# Tuning a nanobody against a Rhodocytophaga aerolata response regulator

The starting design is a 119-residue nanobody (VHH) that lays CDR2, CDR3 and part of its framework across a response regulator from Rhodocytophaga aerolata, possibly a single domain of that protein. All structures and binding outcomes here are computed rather than measured.

Target sequence: MKNVTTILIVDDDEASSYLIKDTLQELAITDKVKTVYNGKQALDYLEATLGTTQADESEQGTTLILLDLNMPVMNGFEFLDEFTANYESILNKVSICILTSSVSSKDISRAGRYSIAGFITKPLTVDNLLPILEKER

Starting nanobody: QVKLEESGGGLVQAGRSLRLSCAASEHTGDNYLLGWFRQAPGKERESVAVIIGANGYTSYADSVKGRFTISRDNAKKTLYLQMNSLKPEDTAVYYCAAFAFRVPNSESWGQGTQVTVSS

The predicted pose of the binder on its target:
Amino acid sequence: MKNVTTILIVDDDEASSYLIKDTLQELAITDKVKTVYNGKQALDYLEATLGTTQADESEQGTTLILLDLNMPVMNGFEFLDEFTANYESILNKVSICILTSSVSSKDISRAGRYSIAGFITKPLTVDNLLPILEKER
Amino acid sequence: QVKLEESGGGLVQAGRSLRLSCAASEHTGDNYLLGWFRQAPGKERESVAVIIGANGYTSYADSVKGRFTISRDNAKKTLYLQMNSLKPEDTAVYYCAAFAFRVPNSESWGQGTQVTVSS
Repeated sequence: MKNVTTILIVDDDEASSYLIKDTLQELAITDKVKTVYNGKQALDYLEATLGTTQADESEQGTTLILLDLNMPVMNGFEFLDEFTANYESILNKVSICILTSSVSSKDISRAGRYSIAGFITKPLTVDNLLPILEKER
Repeated sequence: QVKLEESGGGLVQAGRSLRLSCAASEHTGDNYLLGWFRQAPGKERESVAVIIGANGYTSYADSVKGRFTISRDNAKKTLYLQMNSLKPEDTAVYYCAAFAFRVPNSESWGQGTQVTVSS
């Protein structure tokens, strides 16, 4: 069973991130919640925290990414492209759930082509996140 | 790949209702995102309504909120779209789609059913 040990919020909207953190506190699954504001910062964080080999990597839990699609610098799809193409060694340590306001058919279809754990239309709630967390076990 | 078949389209007067059905060849359980999409002549396909299989959470396009309802019947392996208070601008080919989570390139689409709303 894999446990979620870190949640990475990737969202440029501070109000949205605050509400997401509030929901995550209600679930109390981990104390390690990190916020970054675009896909580039997310890649930098993942490389810095998961790119290093440790003696007992089998005990490292899963990093769940809550990924917004619309962000400056590097948007969510640009992140997915870069991450899946160039970060293969850490793909198995990460699970990605899209969390966005966008509902366009183009975005939904494009998202379905990646190996994502879920797709949530904002707002995040305990009810819409909990089933995704249960599948990570 | 799940196979999807839409039915229930047709010609209907504005203000009336229509219910679309989408039969699936196999159970679309907790690991699916399911939805109804539509394409009007000369326009790109757009999302109408989405349901997440794991918890039944639904989301709607702004243009249909309060008028359309997505639902499913797992025993019948069928996804529904109840369309009330239809308007001429709802005229389109309607498609159902299924996307399996954790499987890349998992999308499945029906062949579409025409809905025409006359004024």

Numbering is sequential along each chain, with no antibody scheme. The site is a target strand flanked by helices and loops. CDR3 follows the target from Gly112 to Phe119, with binder Phe101 against the start of the strand and binder Arg102 forming a salt bridge to target Glu136. From CDR2, Val50, Ile52 and Tyr57 meet target Ile108, Phe119 and Thr121, respectively.

Each candidate is built on and compared with the baseline, meaning the best design so far.

## 1. G56P and S59P

With G56P and S59P in CDR2, the candidate ranks far higher and becomes the baseline. Binder Gly56 has no steady partner, whereas Pro56 rests on target Asp127. Pro59 sits against target Val103, which serine only grazes.

Proline offers a nonpolar ring and restricts the backbone, so packing and loop stiffening may both help, though neither substitution is tested alone. The gain comes despite losing binder Asn31's hydrogen bond to target Lys135 and binder Glu107's salt bridge to target Arg113.

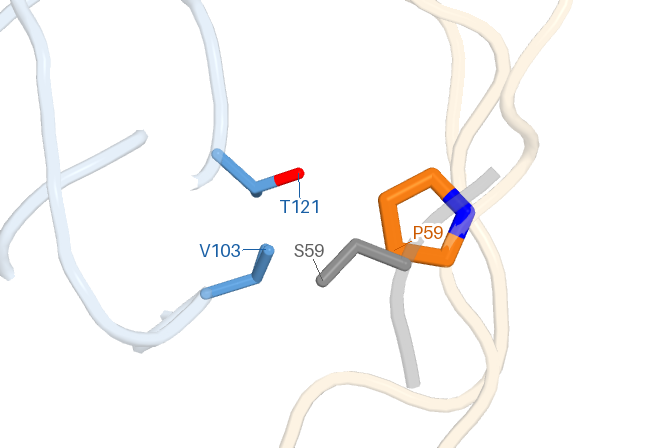
S59P beside target Val103 and Thr121, with the old side chain gray, the new one orange and target residues blue. Here and below, any dashes link polar atoms that lie close in one sampled model; the discussion ignores those that don't recur across predictions.

## 2. P104S and S106V

The CDR3 pair P104S and S106V ranks far lower. In the baseline, binder Pro104 lies against target loop residues Tyr114 and Ser115, while binder Ser106 only brushes target Gly112. The candidate cannot be placed reliably. Removing proline's ring and adding a branched valine nearby may disturb the loop's shape.

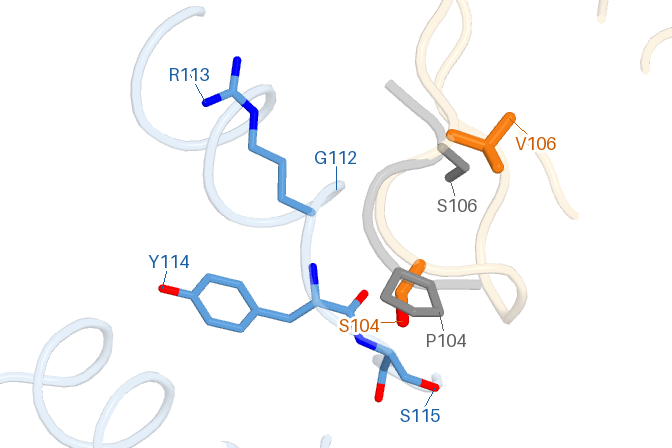
P104S and S106V near target Gly112, Arg113, Tyr114 and Ser115.

## 3. P56D and R102T

Combining P56D in CDR2 with R102T in CDR3 gives a much lower rank, and no dependable pose. Baseline Arg102 hydrogen-bonds through its backbone to target Ser115 and Ile116, touches Ala117 and pairs with Glu136. Threonine cannot supply that charge pair. Aspartate at binder position 56 would also put negative charge beside target Asp127, so either substitution could hurt.

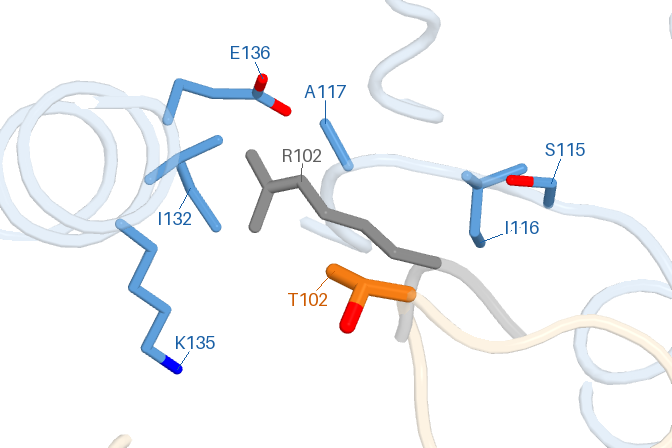
R102T with target Ser115, Ile116, Ala117 and Glu136.

## 4. Y57K and R102I

Y57K with R102I ranks far below the baseline. Binder Tyr57 has only a marginal contact with target Thr121 at this stage, so suspicion falls more on position 102, where isoleucine has no charge to offer target Glu136. That remains an inference, since the binding geometry is uncertain and the lysine may contribute.

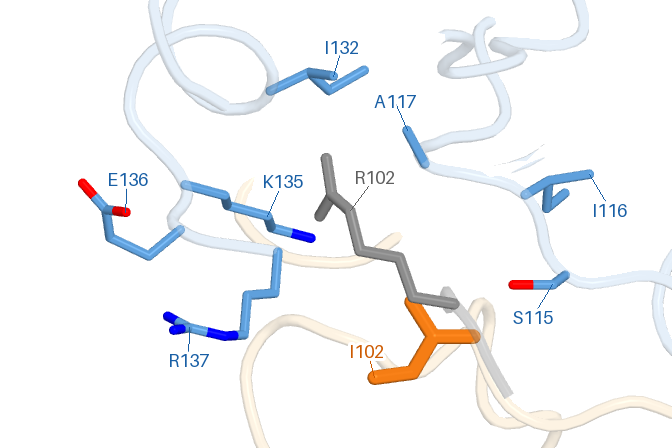
R102I near target Ser115, Ala117, Lys135 and Glu136.

## 5. P56L and R102N

The candidate carrying P56L and R102N ranks much lower. Binder Asn102 keeps the backbone hydrogen bonds to target Ser115 and Ile116 and the contact with Ala117, but lacks the Glu136 salt bridge. This suggests arginine's side chain matters beyond those backbone bonds.

CDR2 changes too, however. Leu56 touches target Pro131 rather than Asp127, while binder Ala54 and Asn55 come away from target Pro131 and Asn128.

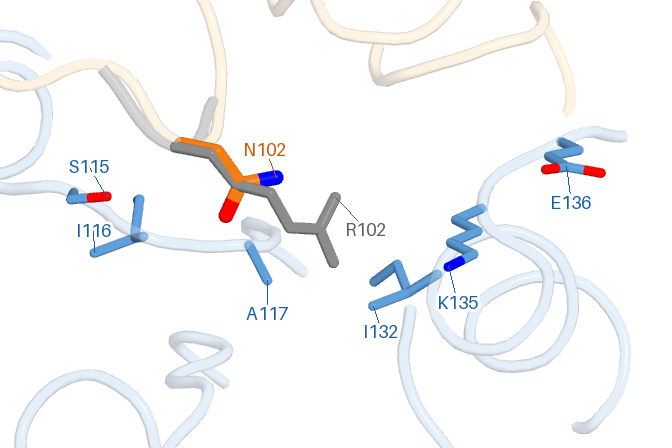
R102N beside target Ser115, Ile116, Ala117 and Glu136.

## 6. N55S and N105F

N55S in CDR2 and N105F in CDR3 leave the rank about level, so the baseline stays. Binder Ser55 only skims target Asn128 and Pro131, giving up asparagine's packing on Asn128. Binder Phe105 retains the backbone hydrogen bonds to target Gly112 and Arg113 and adds packing against Arg113. A small loss and gain may cancel, or both may matter little.

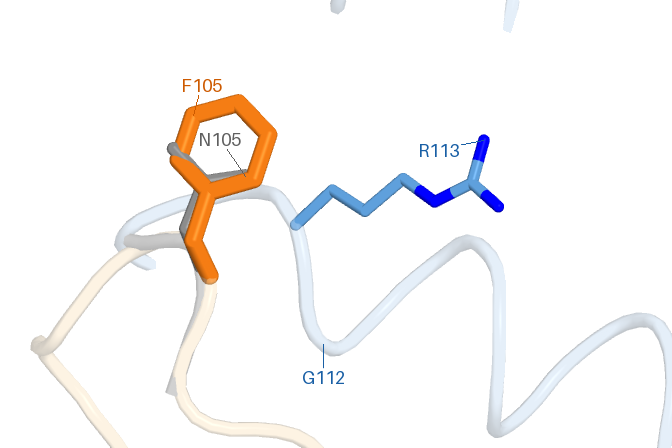
N105F next to target Gly112 and Arg113.

## 7. A100V and F101L

Substituting A100V and F101L in CDR3 sends the rank far lower, with no convincing placement on the target. Binder Ala100 has no steady target contact, but Phe101 covers target Ile116 through Phe119. A flat ring plausibly suits the surface at target Gly118 better than branched leucine does. The bulkier valine could also upset the loop internally.

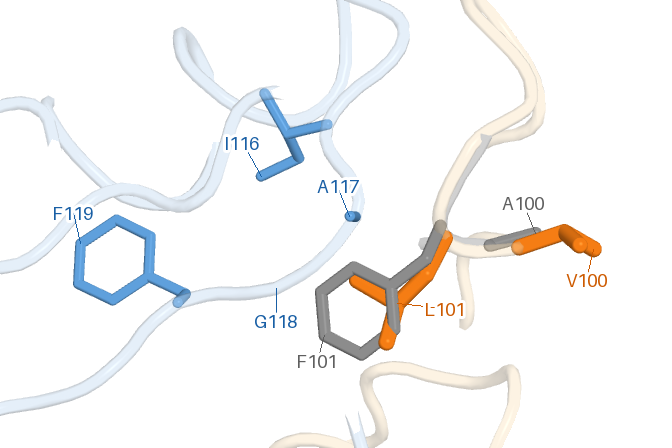
A100V and F101L by target Ile116, Ala117, Gly118 and Phe119.

## 8. I52E and A54P

I52E and A54P, both in CDR2, rank far higher and join Pro56 and Pro59 in the baseline. Where binder Ile52 touches only target Phe119, Glu52 extends along Phe119, Ile120 and Thr121, hydrogen-bonding to both the backbone and side chain of Thr121. Glutamate seems suited to this strand because its carbon stem can pack while its carboxylate accepts hydrogen bonds.

Binder Pro54 keeps alanine's contact with target Pro131 and may stiffen the loop, so the credit cannot be divided. Binder Phe99 also trades target Gly112 and Ile116 for Ser109.

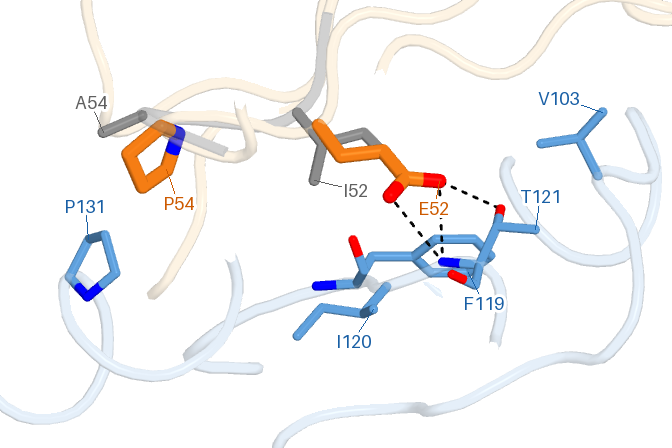
I52E and A54P with target Phe119, Ile120, Thr121 and Pro131.

## 9. E52M and R102S

Against the new baseline, E52M with R102S ranks far lower. No trustworthy pose emerges, but both substitutions remove polar groups used at the interface. Methionine cannot reproduce binder Glu52's hydrogen bonds to target Thr121, and serine cannot replace binder Arg102's salt bridge to target Glu136. Either loss could account for the drop.

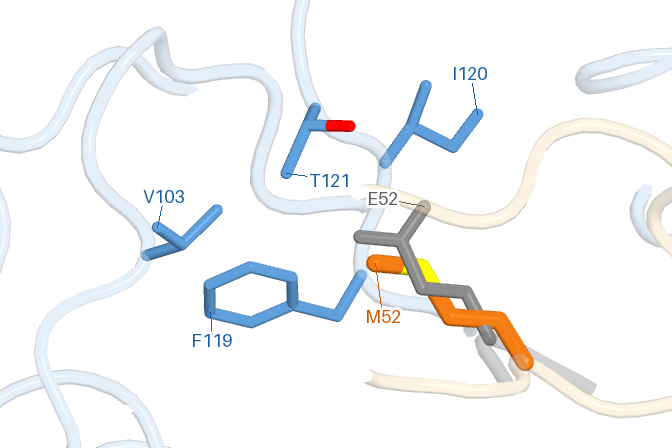
E52M near target Val103, Phe119, Ile120 and Thr121.

## 10. D30Q and V50I

D30Q in CDR1 plus V50I in CDR2 roughly ties with the baseline and is not carried forward. Binder position 30 hardly reaches target Lys135 with either side chain. At binder position 50, isoleucine contacts target Ile108 instead of Val103, apparently an even exchange of hydrophobic partners.

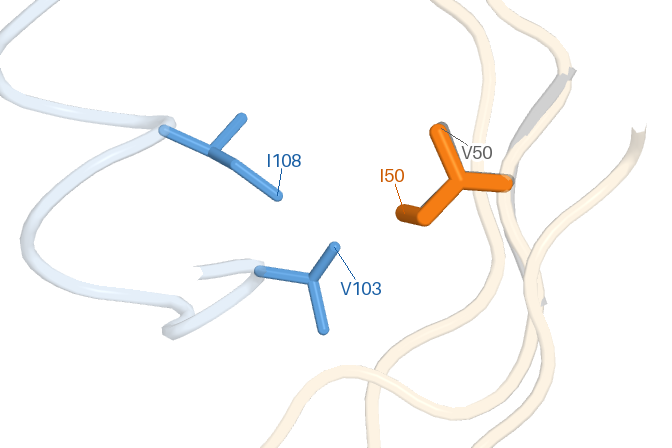
V50I with target Val103 and Ile108.

## 11. P56I and N105D

A much lower rank follows from P56I and N105D. Binder Pro56 touches target Asp127 and Asn128, but Ile56 keeps only Asp127, and binder Asn55 loses Asn128 as well. Binder Asp105 preserves the backbone bonds to target Gly112 and Arg113, and framework Arg45 gains one to target Ser105.

A poorer CDR2 fit against the helix is one plausible cause. The contacts do not reveal whether the added negative charge also costs something.

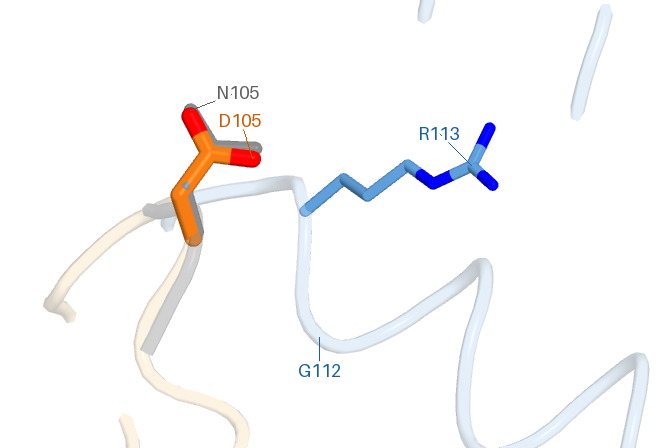
N105D beside target Gly112 and Arg113.

## 12. P59T and F99Y

Pairing P59T in CDR2 with F99Y in CDR3 ranks far lower. Binder Tyr99 keeps target Ile108 and Ser109 and adds Gly112, while binder Arg102 gains a hydrogen bond to the backbone of target Ile132.

However, binder Thr59 holds target Val103 without proline's Thr121 contact. Binder Ser47 and Val50 leave target Val103, and binder Glu52 leaves target Phe119. This loosening may outweigh the additions.

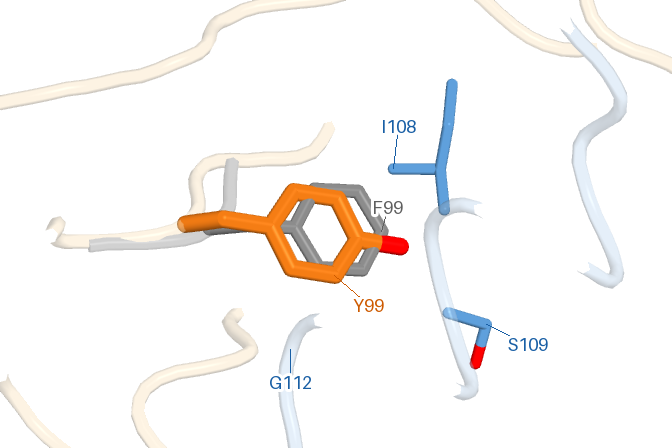
F99Y against target Ile108, Ser109 and Gly112.

## 13. P54Y and P56R

With P54Y and P56R, the candidate falls far below the baseline. Binder Tyr54 reaches beyond target Pro131 to Ile132 and Lys135. Binder Arg56 swaps target Asn128 for Pro131 and forms a salt bridge with Asp127, while binder Asp30 pairs with target Lys135.

These gains do not explain the result. Losing both prolines may leave CDR2 less well shaped, which would fit binder Glu52's lost contact with target Phe119.

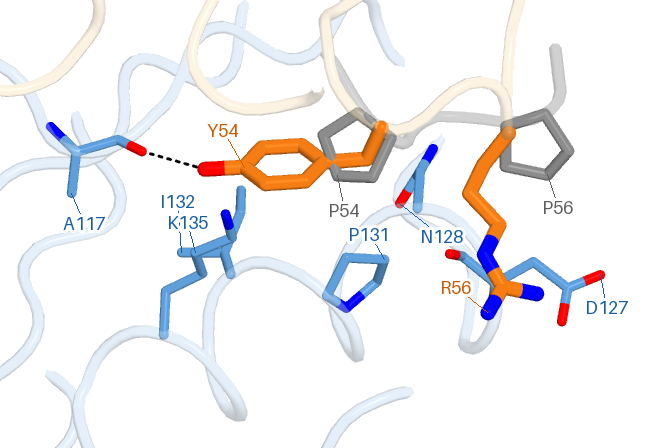
P54Y and P56R among target Asp127, Asn128, Pro131, Ile132 and Lys135.

## 14. P56F and R102Q

P56F and R102Q together rank much lower, and the docking is unresolved. Phenylalanine would place a large ring where compact binder Pro56 meets target Asp127 and Asn128. Glutamine at binder position 102 is fairly long and polar, but cannot form a salt bridge with target Glu136. Both are plausible liabilities.

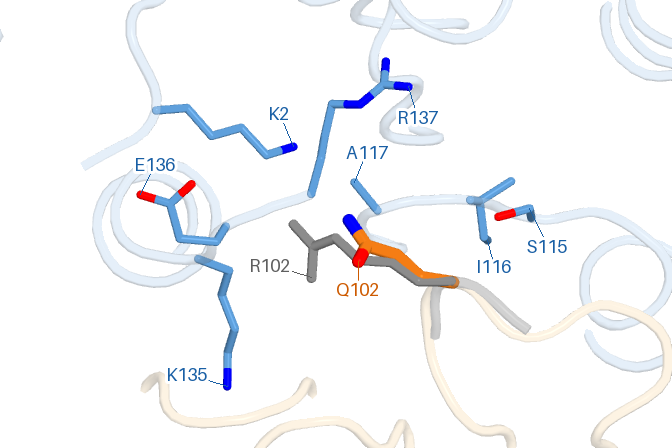
R102Q near target Ser115, Ile116, Ala117 and Glu136.

## 15. N55D and N105W

The combination of N55D and N105W ranks far lower and yields no reliable complex. Binder Asn55 normally rests on target Asn128, so aspartate could be repelled by the target's neighboring Asp127. Tryptophan may be too bulky to preserve binder position 105's backbone bonds to target Gly112 and Arg113. Since serine and phenylalanine are tolerated together here, the asparagines themselves appear replaceable.

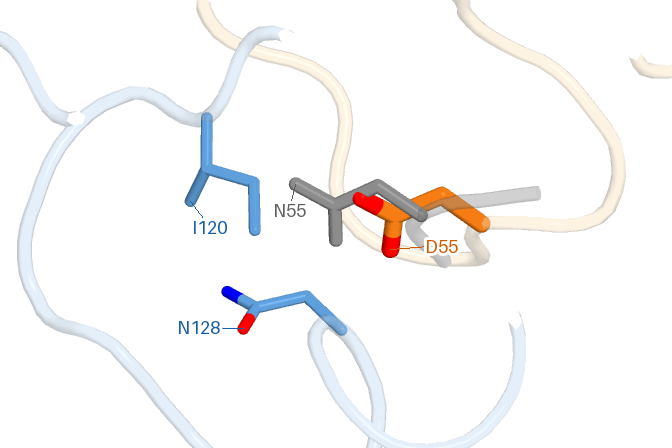
N55D near target Ile120 and Asn128, with the candidate laid onto the earlier design's pose.

## 16. E52Q and F101L

E52Q alongside F101L lowers the rank sharply. Binder Gln52 abandons glutamate's hydrogen bonds to target Thr121, instead touching Gly118 and bonding to the Phe119 backbone. Binder Leu101 makes only glancing contact with target Ile116 through Gly118, whereas phenylalanine lies firmly on Ala117 through Phe119. Binder Val50 also loses target Val103. Both substitutions look conservative, yet together they seem to spoil the fit along the strand.

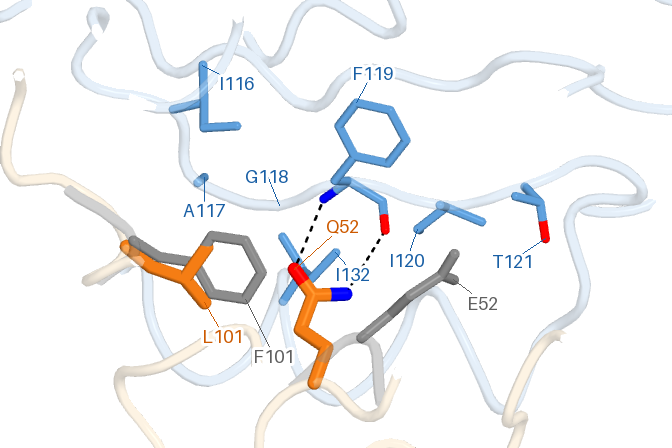
E52Q and F101L along target Ile116 through Thr121.

## 17. D30R and S106I

D30R in CDR1 with S106I in CDR3 ranks far lower, without a well-defined pose. Baseline contacts explain little, as binder Asp30 and Ser106 only graze target Lys135 and Gly112. Arginine might repel that lysine. Alternatively, binder position 106 may accommodate branched side chains poorly, which would also fit the valine in candidate 2.

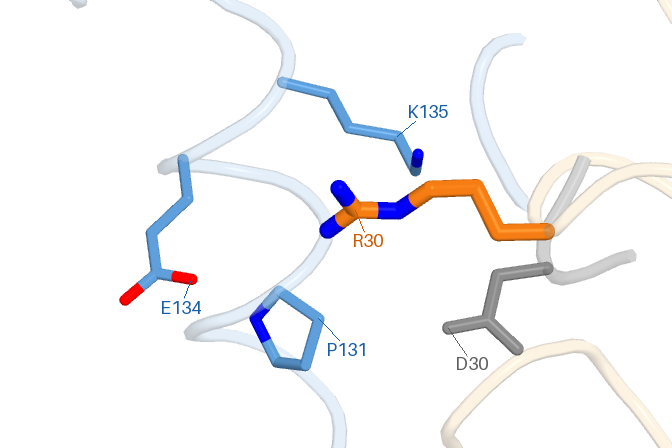
D30R near target Pro131, Glu134 and Lys135, with the candidate overlaid on the earlier design's pose.

## 18. P59S and P104L

Introducing P59S and P104L gives a far lower rank, and the nanobody adopts a different pose. Binder Pro59's contacts with target Val103 and Thr121 give way to Ser59 touching target Thr52 and Thr53, with a hydrogen bond to Thr52. Binder Leu104 has no steady partner, unlike proline against target Tyr114 and Ser115. One or both prolines probably help maintain the original orientation.

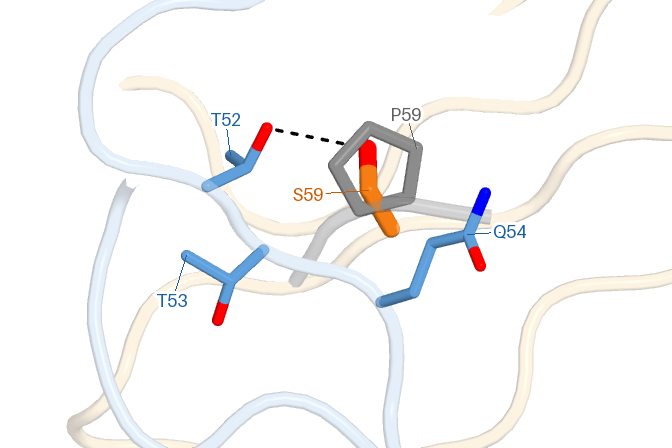
P59S near target Thr52, Thr53 and Gln54, with the old binder laid onto the new pose.

## The resulting design

Candidate 8 is the best overall. It carries I52E, A54P, G56P and S59P, all in CDR2, ranks far higher than the start and has a confidently predicted interface.

Final nanobody: QVKLEESGGGLVQAGRSLRLSCAASEHTGDNYLLGWFRQAPGKERESVAVIEGPNPYTPYADSVKGRFTISRDNAKKTLYLQMNSLKPEDTAVYYCAAFAFRVPNSESWGQGTQVTVSS

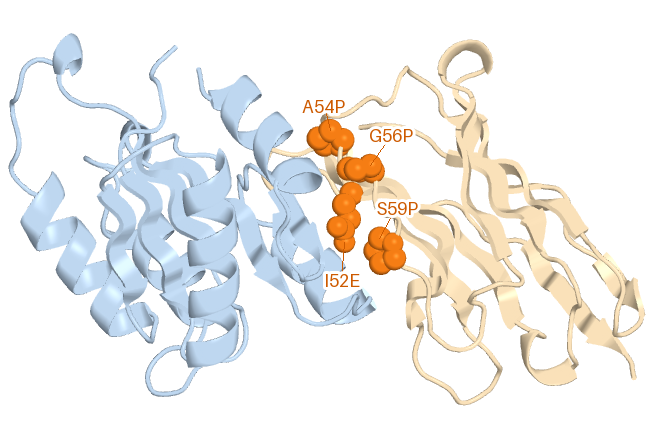
The final complex, with the target pale blue, the binder pale orange and side chains that differ from the start as orange spheres.

## What this target wants from a binder

The predictions favor covering the target's strand with both polar and aromatic chemistry: binder Glu52 hydrogen-bonding to target Thr121, and binder Phe101 lying over target Ala117 through Phe119. They also favor a long, positive side chain at binder position 102, where arginine reaches target Glu136. The backbones of binder Arg102 and Asn105 secure CDR3 along the adjoining loop and helix.

Around these contacts, the preferred loops are proline-rich. Binder Pro54 and Pro56 meet the target helix bearing Asp127 and Pro131, Pro59 meets target Val103 and Thr121, and Pro104 meets target Tyr114 and Ser115. On the other flanking helix, hydrophobic binder Leu33, Phe37 and Phe99 gather around target Ile108, and framework Glu44 pairs with target Lys106.

Because every candidate changes a pair of residues, preferences at individual positions are inferred. Binder positions 30, 50, 55 and 105 tolerate some substitutions. The predictions argue against replacing binder Glu52, Phe101 or Arg102 and, more tentatively, against branched residues at 106. They also disfavor trading away the loop prolines, even for larger side chains that touch more of the target.